# Reading a PDZ Surface: What a Helical Binder Needs

The target in these notes was a bacterial PDZ domain-containing protein. PDZ domains are best known for gripping the tail ends of other proteins, but here the task was to cover a patch of the surface with a small helical protein of 89 residues.

The patch posed a mixed chemical problem. Much of it was greasy: Ile18, Val64, Phe65, Ala67 and Val68 lay on helices, and Val10, Val75 and Val76 on strands. Among them sat two acids, Asp17 and Glu53, along with stretches of exposed backbone near Gly69 and Gly70's neighbor, Ser70. A binder had to bury oil against oil while still satisfying charge and polar backbone.

Everything below is computed: a structure prediction model supplied the poses, and its interface score, not a laboratory assay, decided how each variant fared.

Each variant was built on the best design so far, the incumbent. Its edits were carried forward only if predicted binding improved.

Target sequence: MPESLIVRQVKPGSPADIAGVMETDCLVEFCGVEVRDVAHLIELQRQHERDSEVTWVFHTSNGVFVAVGSGRKTVVAPPGSIGVTFK

Starting binder sequence: MSKEELEKLIRAFIKVQHRILRRWAEGGEMSFDEFIKMAARNMSDEQIDFVKFIVENWDEVEKIAKEEIGEENVEEVKRYLELLIKARQ

Computed backbone of the complex, before any changes:
Amino acid sequence: MPESLIVRQVKPGSPADIAGVMETDCLVEFCGVEVRDVAHLIELQRQHERDSEVTWVFHTSNGVFVAVGSGRKTVVAPPGSIGVTFK
Amino acid sequence: MSKEELEKLIRAFIKVQHRILRRWAEGGEMSFDEFIKMAARNMSDEQIDFVKFIVENWDEVEKIAKEEIGEENVEEVKRYLELLIKARQ
């Protein structure tokens, strides 16, 4: 069963922070692929390390993002850290 | 959507946008231009449409903004929202 990748901290001014990712949001996709666990995420990052940009998708129950969107937060950024740690 | 629900949504949205702007301003390492491009790029079409709605109705929204983020921060947030719209054109 997939393990939830729940955001623990978001570095101020980071790509994730700018996209509005918040503590308790959950990482669900990376570059169009459903992320199962941390090991899977690390492997996906290695596979895409030479891309010009990568895409992270988070889900949230935060009301403003649910009402003004689909409860999804997308981070498009160069390969590497987007400023999040997971629980 | 009721008027009350719309006002709550505007409040929450402005609070989030102000938080993003301030956290970049106080701790971010990218340039202002890079920040604007990234913020605009990461918004959904629905979110940018809402930004346009807020800016188009700023005279009414300004009172809500003053209450939520303080009078001293209202002009910088308005300008930020305007730049997001321009960046998405």

## 1. Val16His + Met38Tyr

This variant changed Val16 on the binder's helix 1 and Met38 on its helix 2. Predicted binding was reduced, and the incumbent stayed as it was. Val16 had rested against the target's Met22 and Phe65; His16 kept only a slight contact with Gly20 and Met22. Met38 had covered Pro15 and Ile18, whereas Tyr38 sat against Val76. The binder's Leu9 and Phe13 also lost their hold on Val64. The loss of greasy contact at position 16 probably contributed, but the pair could not show how much each edit mattered.

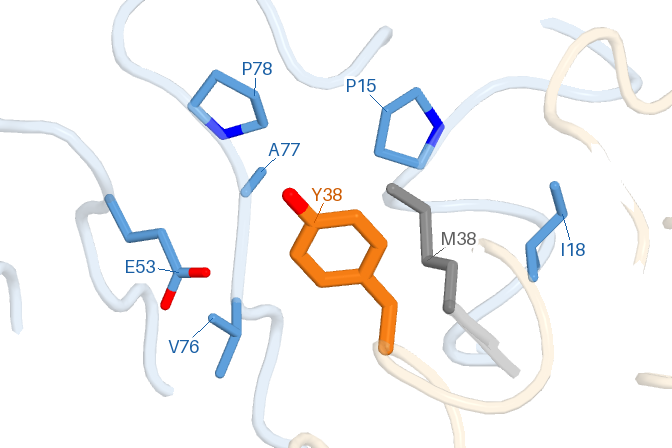
Close-up of Met38Tyr, with the old side chain in gray, the new one in orange and target residues including Pro15, Ile18, Glu53 and Val76 in blue. The close-ups each come from a single predicted structure, whose polar contacts are dashed; a bond that most other predictions lack is treated as absent in the text.

## 2. Val16His

Here the helix 1 edit was tested by itself. Predicted binding was greatly reduced, so Val16 was kept. In the incumbent, this small hydrophobic side chain lay against Met22 and Phe65 of the target. With histidine there, the model gave no reliable placement from which to read new contacts. A plausible reason is polarity: histidine is a poorer match than valine for a greasy surface.

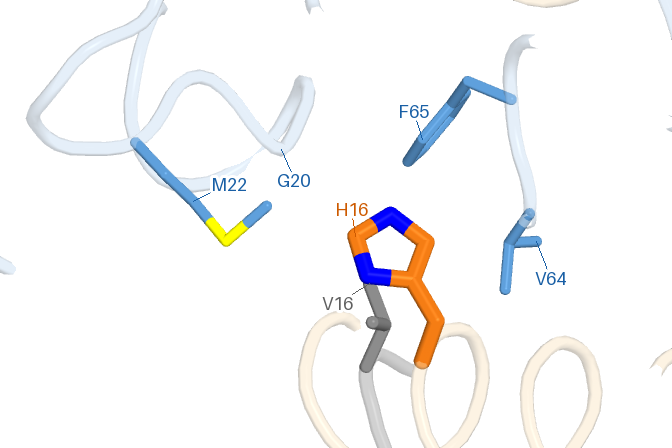
Close-up of Val16His beside the target's Gly20, Met22, Val64 and Phe65.

## 3. Ala39Lys

The edit replaced a small side chain on helix 2 with a long, positively charged one. Predicted binding was greatly reduced, and alanine stayed. Ala39 had made only a slight contact with the target's Ile18, so little was there to lose. The lysine's position was not predicted with confidence, and the contacts therefore do not explain the size of the drop.

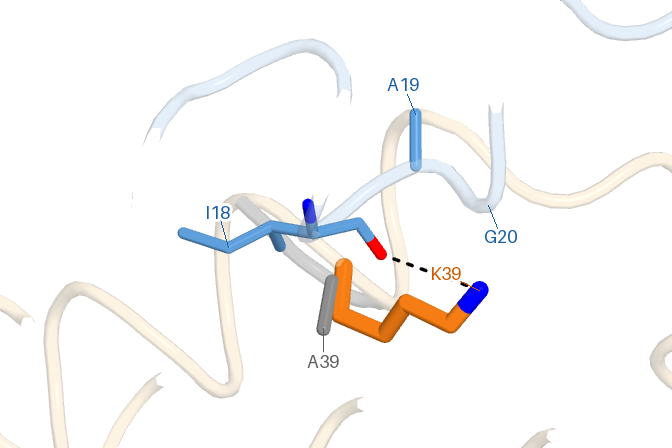
Close-up of Ala39Lys near the target's Ile18, Ala19 and Gly20.

## 4. Val16Asn + Asn42Val

This variant placed a polar residue on helix 1 and a hydrophobic one on helix 2. The result was a large reduction in predicted binding, and neither edit was kept. Val16 had covered Met22 and Phe65. Asn42 had touched Ala19 and Val75, and its side chain had hydrogen-bonded to the backbone of Val76. No trustworthy contacts could be read for either replacement. Asparagine's polarity may have suited the greasy surface at position 16 badly, but the pair left the effect of Asn42Val unresolved.

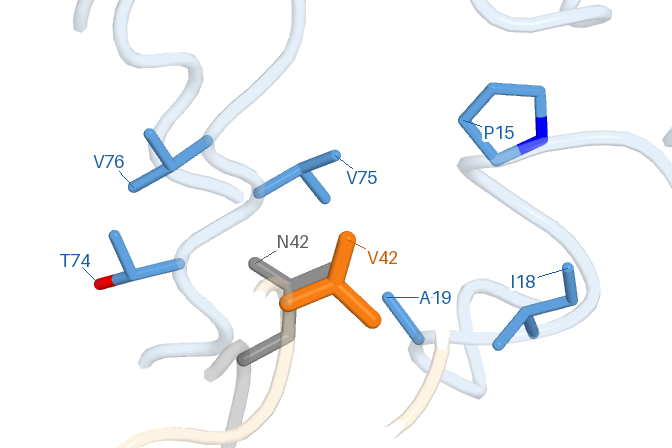
Close-up of Asn42Val, with target residues including Ile18, Ala19, Val75 and Val76.

## 5. Arg41Glu

On helix 2, a positive charge was exchanged for a negative one. Predicted binding was greatly reduced; the arginine remained. Arg41 had formed a salt bridge with the target's Glu53 and had also lain along Val76. The model did not place Glu41 reliably, but the likely problem is simple: an acid facing an acid repels where arginine attracted.

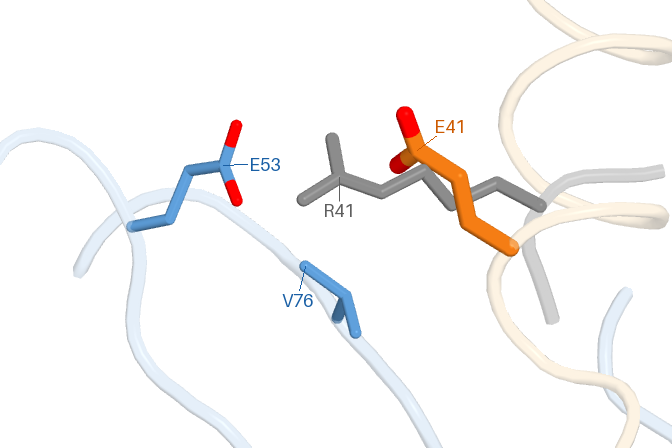
Close-up of Arg41Glu beside the target's Glu53 and Val76.

## 6. Asp49Asn

This edit removed a negative charge from helix 3. Predicted binding was essentially unchanged, and the incumbent was retained. Neither Asp49 nor Asn49 had a steady contact with the target, which fits the flat result. Away from the interface, a change of charge need not register.

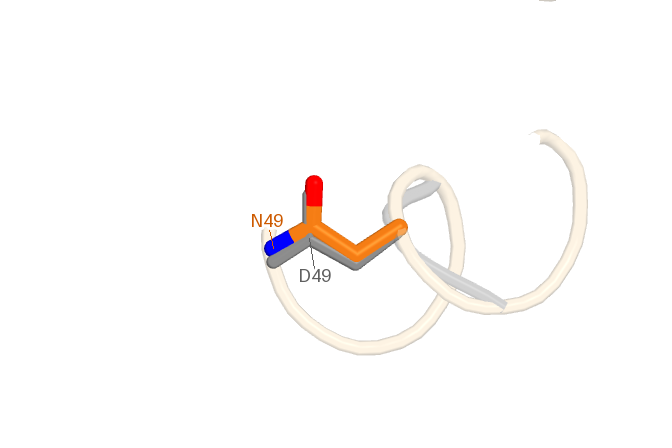
Close-up of Asp49Asn, where no target residue is close enough to be drawn.

## 7. Ala39Lys + Gln47Glu

The lysine edit on helix 2 returned, now joined by a new acid on helix 3. Predicted binding was improved, and both edits were carried forward. Lys39 now lay against Ile18, and its side chain hydrogen-bonded to that residue's backbone. Glu47 kept the contact with Val68 that Gln47 had made. A long, polar-tipped side chain can cover a greasy neighbor and still reach backbone, which may have helped. Why lysine fared so differently here than alone is not explained by the contacts, and Gln47Glu was never tested by itself.

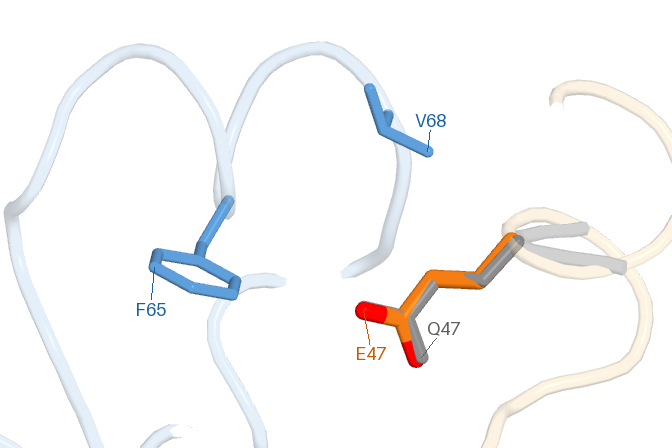
Close-up of Gln47Glu near the target's Phe65 and Val68.

## 8. Ile20Val + Met38Trp

One edit trimmed a hydrophobic residue on helix 1; the other put a bulky aromatic on helix 2. Predicted binding was greatly reduced, and both were dropped. In the incumbent, Ile20 and Met38 both covered the target's Ile18, and Met38 also reached Pro15. Neither new side chain had a dependable predicted position. Both edits changed side-chain size at a shared contact, so a poorer fit is possible, but the culprit cannot be named.

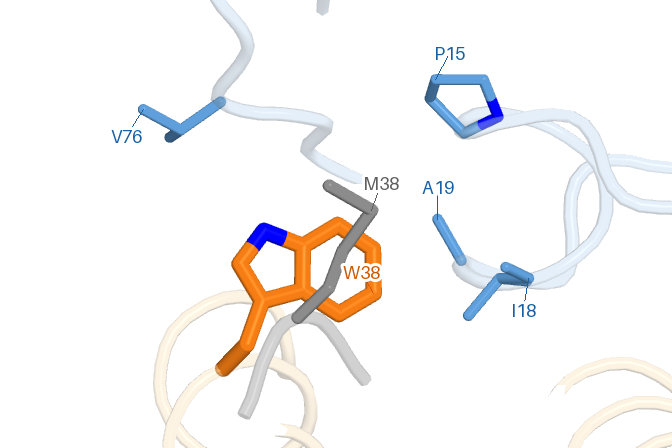
Close-up of Met38Trp beside the target's Pro15, Ile18, Ala19 and Val76.

## 9. Glu29Gln + Glu46Asp

This variant neutralized an acid in a loop and shortened another on helix 3. It came out with greatly reduced predicted binding, leaving the incumbent in place. Glu29 had grazed the target's Lys11, and Gln29 had no steady contact. Asp46 actually sat more firmly against Gly69 than Glu46 had. Elsewhere, the binder's Arg23 lost its hydrogen bond to the backbone of Val10. These modest shifts do not clearly account for so large a drop.

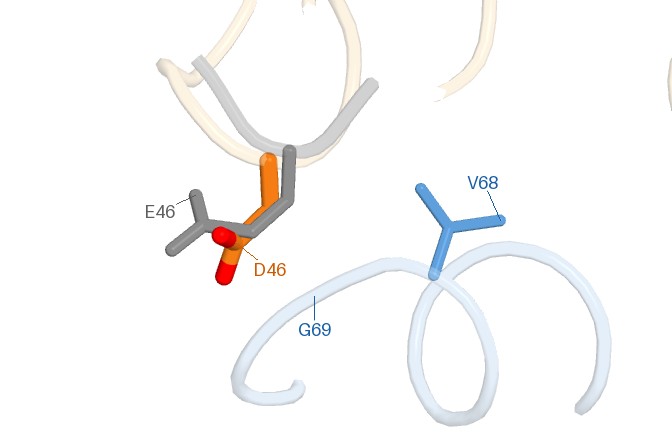
Close-up of Glu46Asp near the target's Val68 and Gly69.

## 10. Arg23Met + Gly28Leu

Here a charged residue on helix 1 and a glycine in the following loop both became hydrophobic. Predicted binding was greatly reduced, and the incumbent held. Arg23 had done several jobs: a salt bridge with Asp17, a side-chain hydrogen bond to the backbone of Val10, and contact with Pro12. Gly28 had only brushed Gly13. The new side chains were not confidently placed. Methionine has no charge with which to answer Asp17, a likely part of the loss, though Gly28Leu may have added to it.

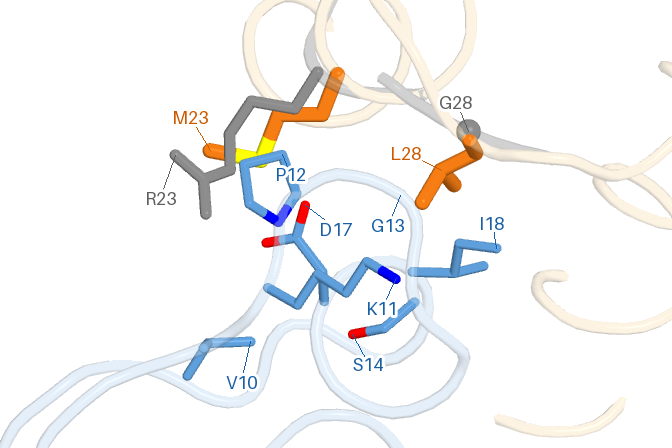
Close-up of Arg23Met and Gly28Leu, with the variant laid onto the earlier design's pose and target residues including Val10, Pro12, Gly13 and Asp17 drawn.

## 11. Met38Tyr + Glu76Lys

Tyrosine returned to position 38 on helix 2, together with a charge reversal on helix 4. Predicted binding was improved, and both edits joined the incumbent. Tyr38 kept Met38's contacts with Pro15 and Ile18 and added a side-chain hydrogen bond to the backbone of Pro15. Residue 76 had no steady target contact before or after. Tyrosine's mix of aromatic ring and polar hydroxyl may suit this greasy spot with backbone nearby, but the credit cannot be assigned. The gain also came despite losses, including the salt bridge between Arg19 and Asp17.

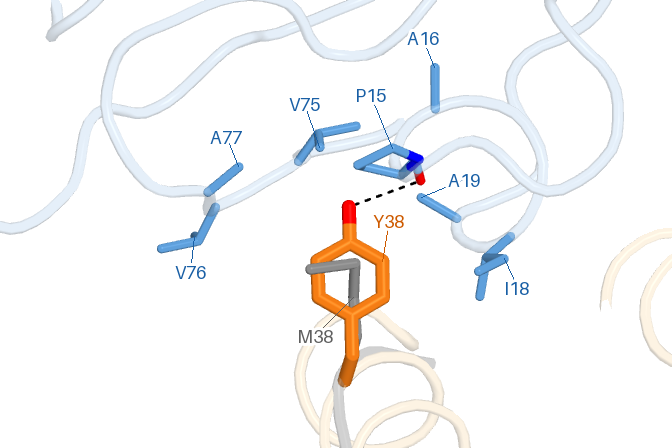
Close-up of Met38Tyr, with target residues including Pro15, Ile18, Val75 and Val76.

## 12. Ile20Leu + Arg23Lys

Both edits were conservative swaps on helix 1: one hydrophobic residue for another, and one positive charge for another. Even so, predicted binding was greatly reduced, and the incumbent was unchanged. Ile20 had rested on Ile18, while Arg23 had touched Pro12 and paired with Asp17. Neither replacement had a firm predicted position. The contacts do not reveal which swap did the harm; they show only that similar chemistry was no guarantee of an equal result.

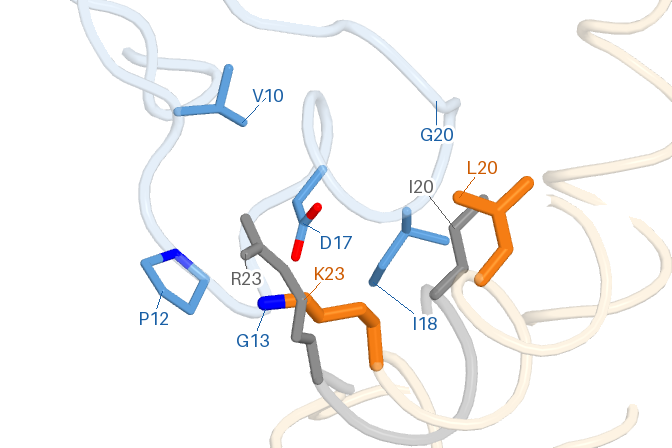
Close-up of Arg23Lys and Ile20Leu, with target residues including Val10, Pro12, Asp17 and Ile18.

## 13. Asn42Val

This edit, on helix 2, was now tried without a partner. Predicted binding was improved, and valine was carried forward. Asn42 had hydrogen-bonded through its side chain to the backbone of Val76. Val42 gave that up and instead lay against Ala19 and Val76. Trading one polar contact for hydrophobic burial probably suited these nonpolar neighbors. Other contacts shifted too: Ser44 gained a side-chain hydrogen bond to the backbone of Gly69, while Phe13 lost its contact with Val64.

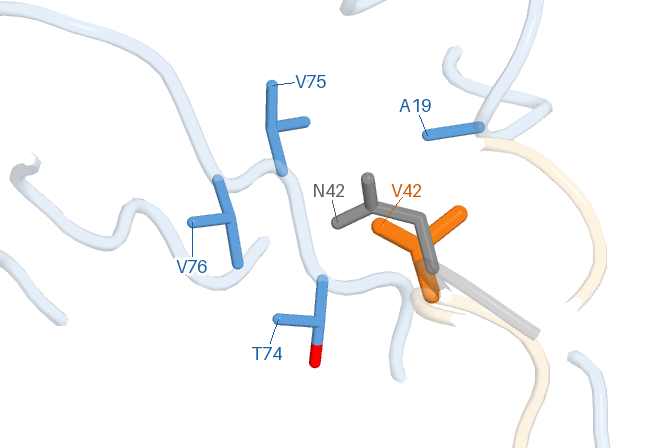
Close-up of Asn42Val beside the target's Ala19, Thr74, Val75 and Val76.

## 14. Arg41Phe

The edit replaced the helix 2 arginine with a large, uncharged aromatic. Predicted binding was reduced, so Arg41 stayed. Its salt bridge with Glu53 disappeared. Phe41 rested on Val76 instead, but Val42 lost its own contact with that residue, and Ser44 lost its hydrogen bond to Gly69. The new greasy contact evidently did not make up for the missing charge pair and the changes around it.

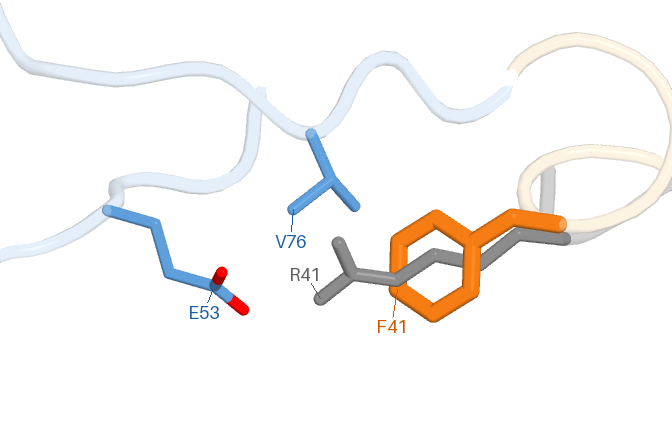
Close-up of Arg41Phe beside the target's Glu53 and Val76.

## 15. Ile20Asn + Arg23Met

On helix 1, a hydrophobic residue became polar while a charged one became hydrophobic. Predicted binding was greatly reduced, and neither edit was kept. Ile20's firm contact with Ile18 dwindled to a light touch by Asn20. Met23 only skimmed Pro12, Gly13 and Asp17, without Arg23's salt bridge or its hydrogen bond to the backbone of Val10. Each edit plausibly mismatched its surroundings, but their shares cannot be separated.

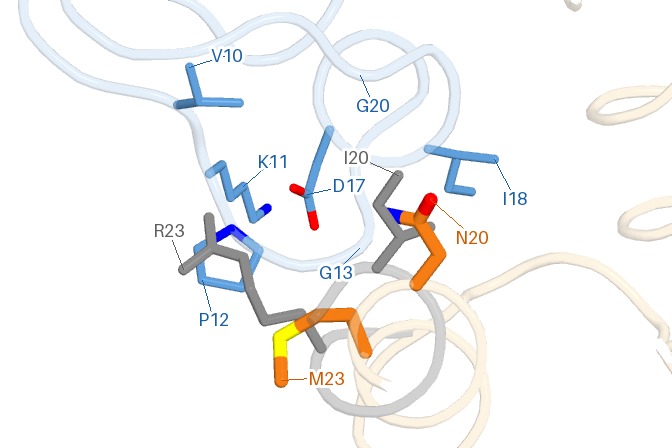
Close-up of Arg23Met and Ile20Asn, with target residues including Val10, Pro12, Asp17 and Ile18.

## 16. Arg19Gln + Arg41Ile

This variant removed two positive charges, one from helix 1 and one from helix 2. Predicted binding was greatly reduced, and both arginines remained. Arg19 had paired with Asp17, and Arg41 with Glu53; neither replacement kept a steady target contact. Arg23 also lost its hydrogen bond to the backbone of Val10. Losing two charge pairs at once is a reasonable explanation, though the variant does not rank them.

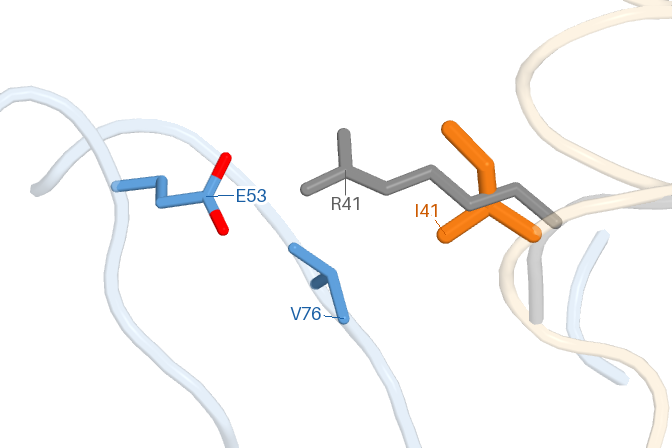
Close-up of Arg41Ile beside the target's Glu53 and Val76.

## 17. Phe13Tyr + Glu47Pro

The edits added a hydroxyl on helix 1 and a proline on helix 3. Predicted binding was reduced, and the incumbent stood. Tyr13 kept Phe13's contact with Val68 and gained one with Val64. Glu47 had touched Gly69 and Ser70 and hydrogen-bonded to Ser70; Pro47 lost all of this and rested on Val68. Proline cannot replace glutamate's polar, charged group, so it is the more likely source of the loss, although the two edits were not separated.

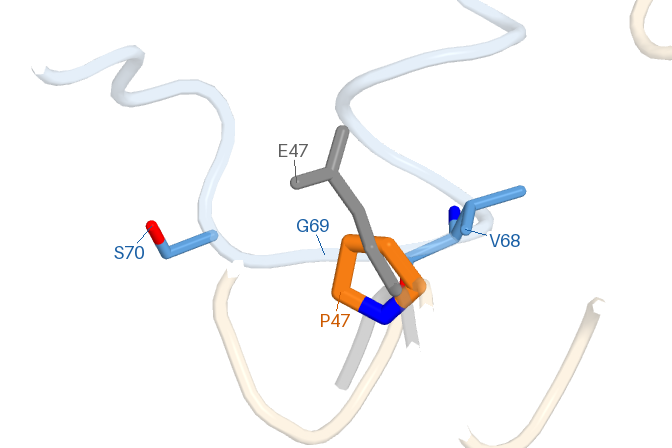
Close-up of Glu47Pro near the target's Val68, Gly69 and Ser70.

## The final design

The best design overall was the variant from section 13. It carried Met38Tyr, Ala39Lys, Asn42Val, Gln47Glu and Glu76Lys, and its predicted binding was greatly improved over the starting design.

Final binder sequence: MSKEELEKLIRAFIKVQHRILRRWAEGGEMSFDEFIKYKARVMSDEEIDFVKFIVENWDEVEKIAKEEIGEENVEKVKRYLELLIKARQ

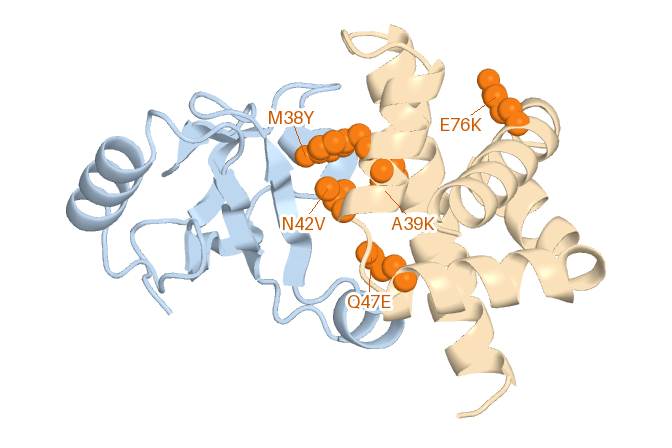
The whole final complex, with the target in pale blue, the binder in pale orange and the side chains that differ from the start as orange spheres.

## What this target wants from a binder

The predictions favor a hydrophobic face on helix 1. Leu9 and Phe13 covered the Val64, Ala67 and Val68 region, and Val16 met Phe65. Position 16 should stay greasy: histidine alone was costly, and asparagine fared badly in company. Ile20 belongs against Ile18. Valine, leucine and asparagine all accompanied large predicted losses there, though always beside another edit.

They also favor arginines opposite the target's acids. Arg41 faced Glu53, and glutamate or phenylalanine alone reduced predicted binding; isoleucine did too, alongside the loss of Arg19. Arg23 served Asp17, Pro12 and the backbone of Val10. Neither methionine nor lysine matched it, but those edits were never isolated.

On helix 2, valine at position 42 has the clearest support, since it improved predicted binding by itself against Ala19 and Val76. Tyrosine at 38 and lysine at 39 combined hydrophobic contact with hydrogen bonding to backbone, but both depended on context: each improved matters in one pairing and not in an earlier test. Near Gly69 and Ser70, a polar residue such as Glu47 looks preferable to proline, with the caution that neither edit there was tested alone.

What to avoid, then, is polarity against the Phe65 surface, an acid facing Glu53, and the casual loss of an arginine that pairs with an acid. Positions without target contact, such as Asp49, offer less to gain.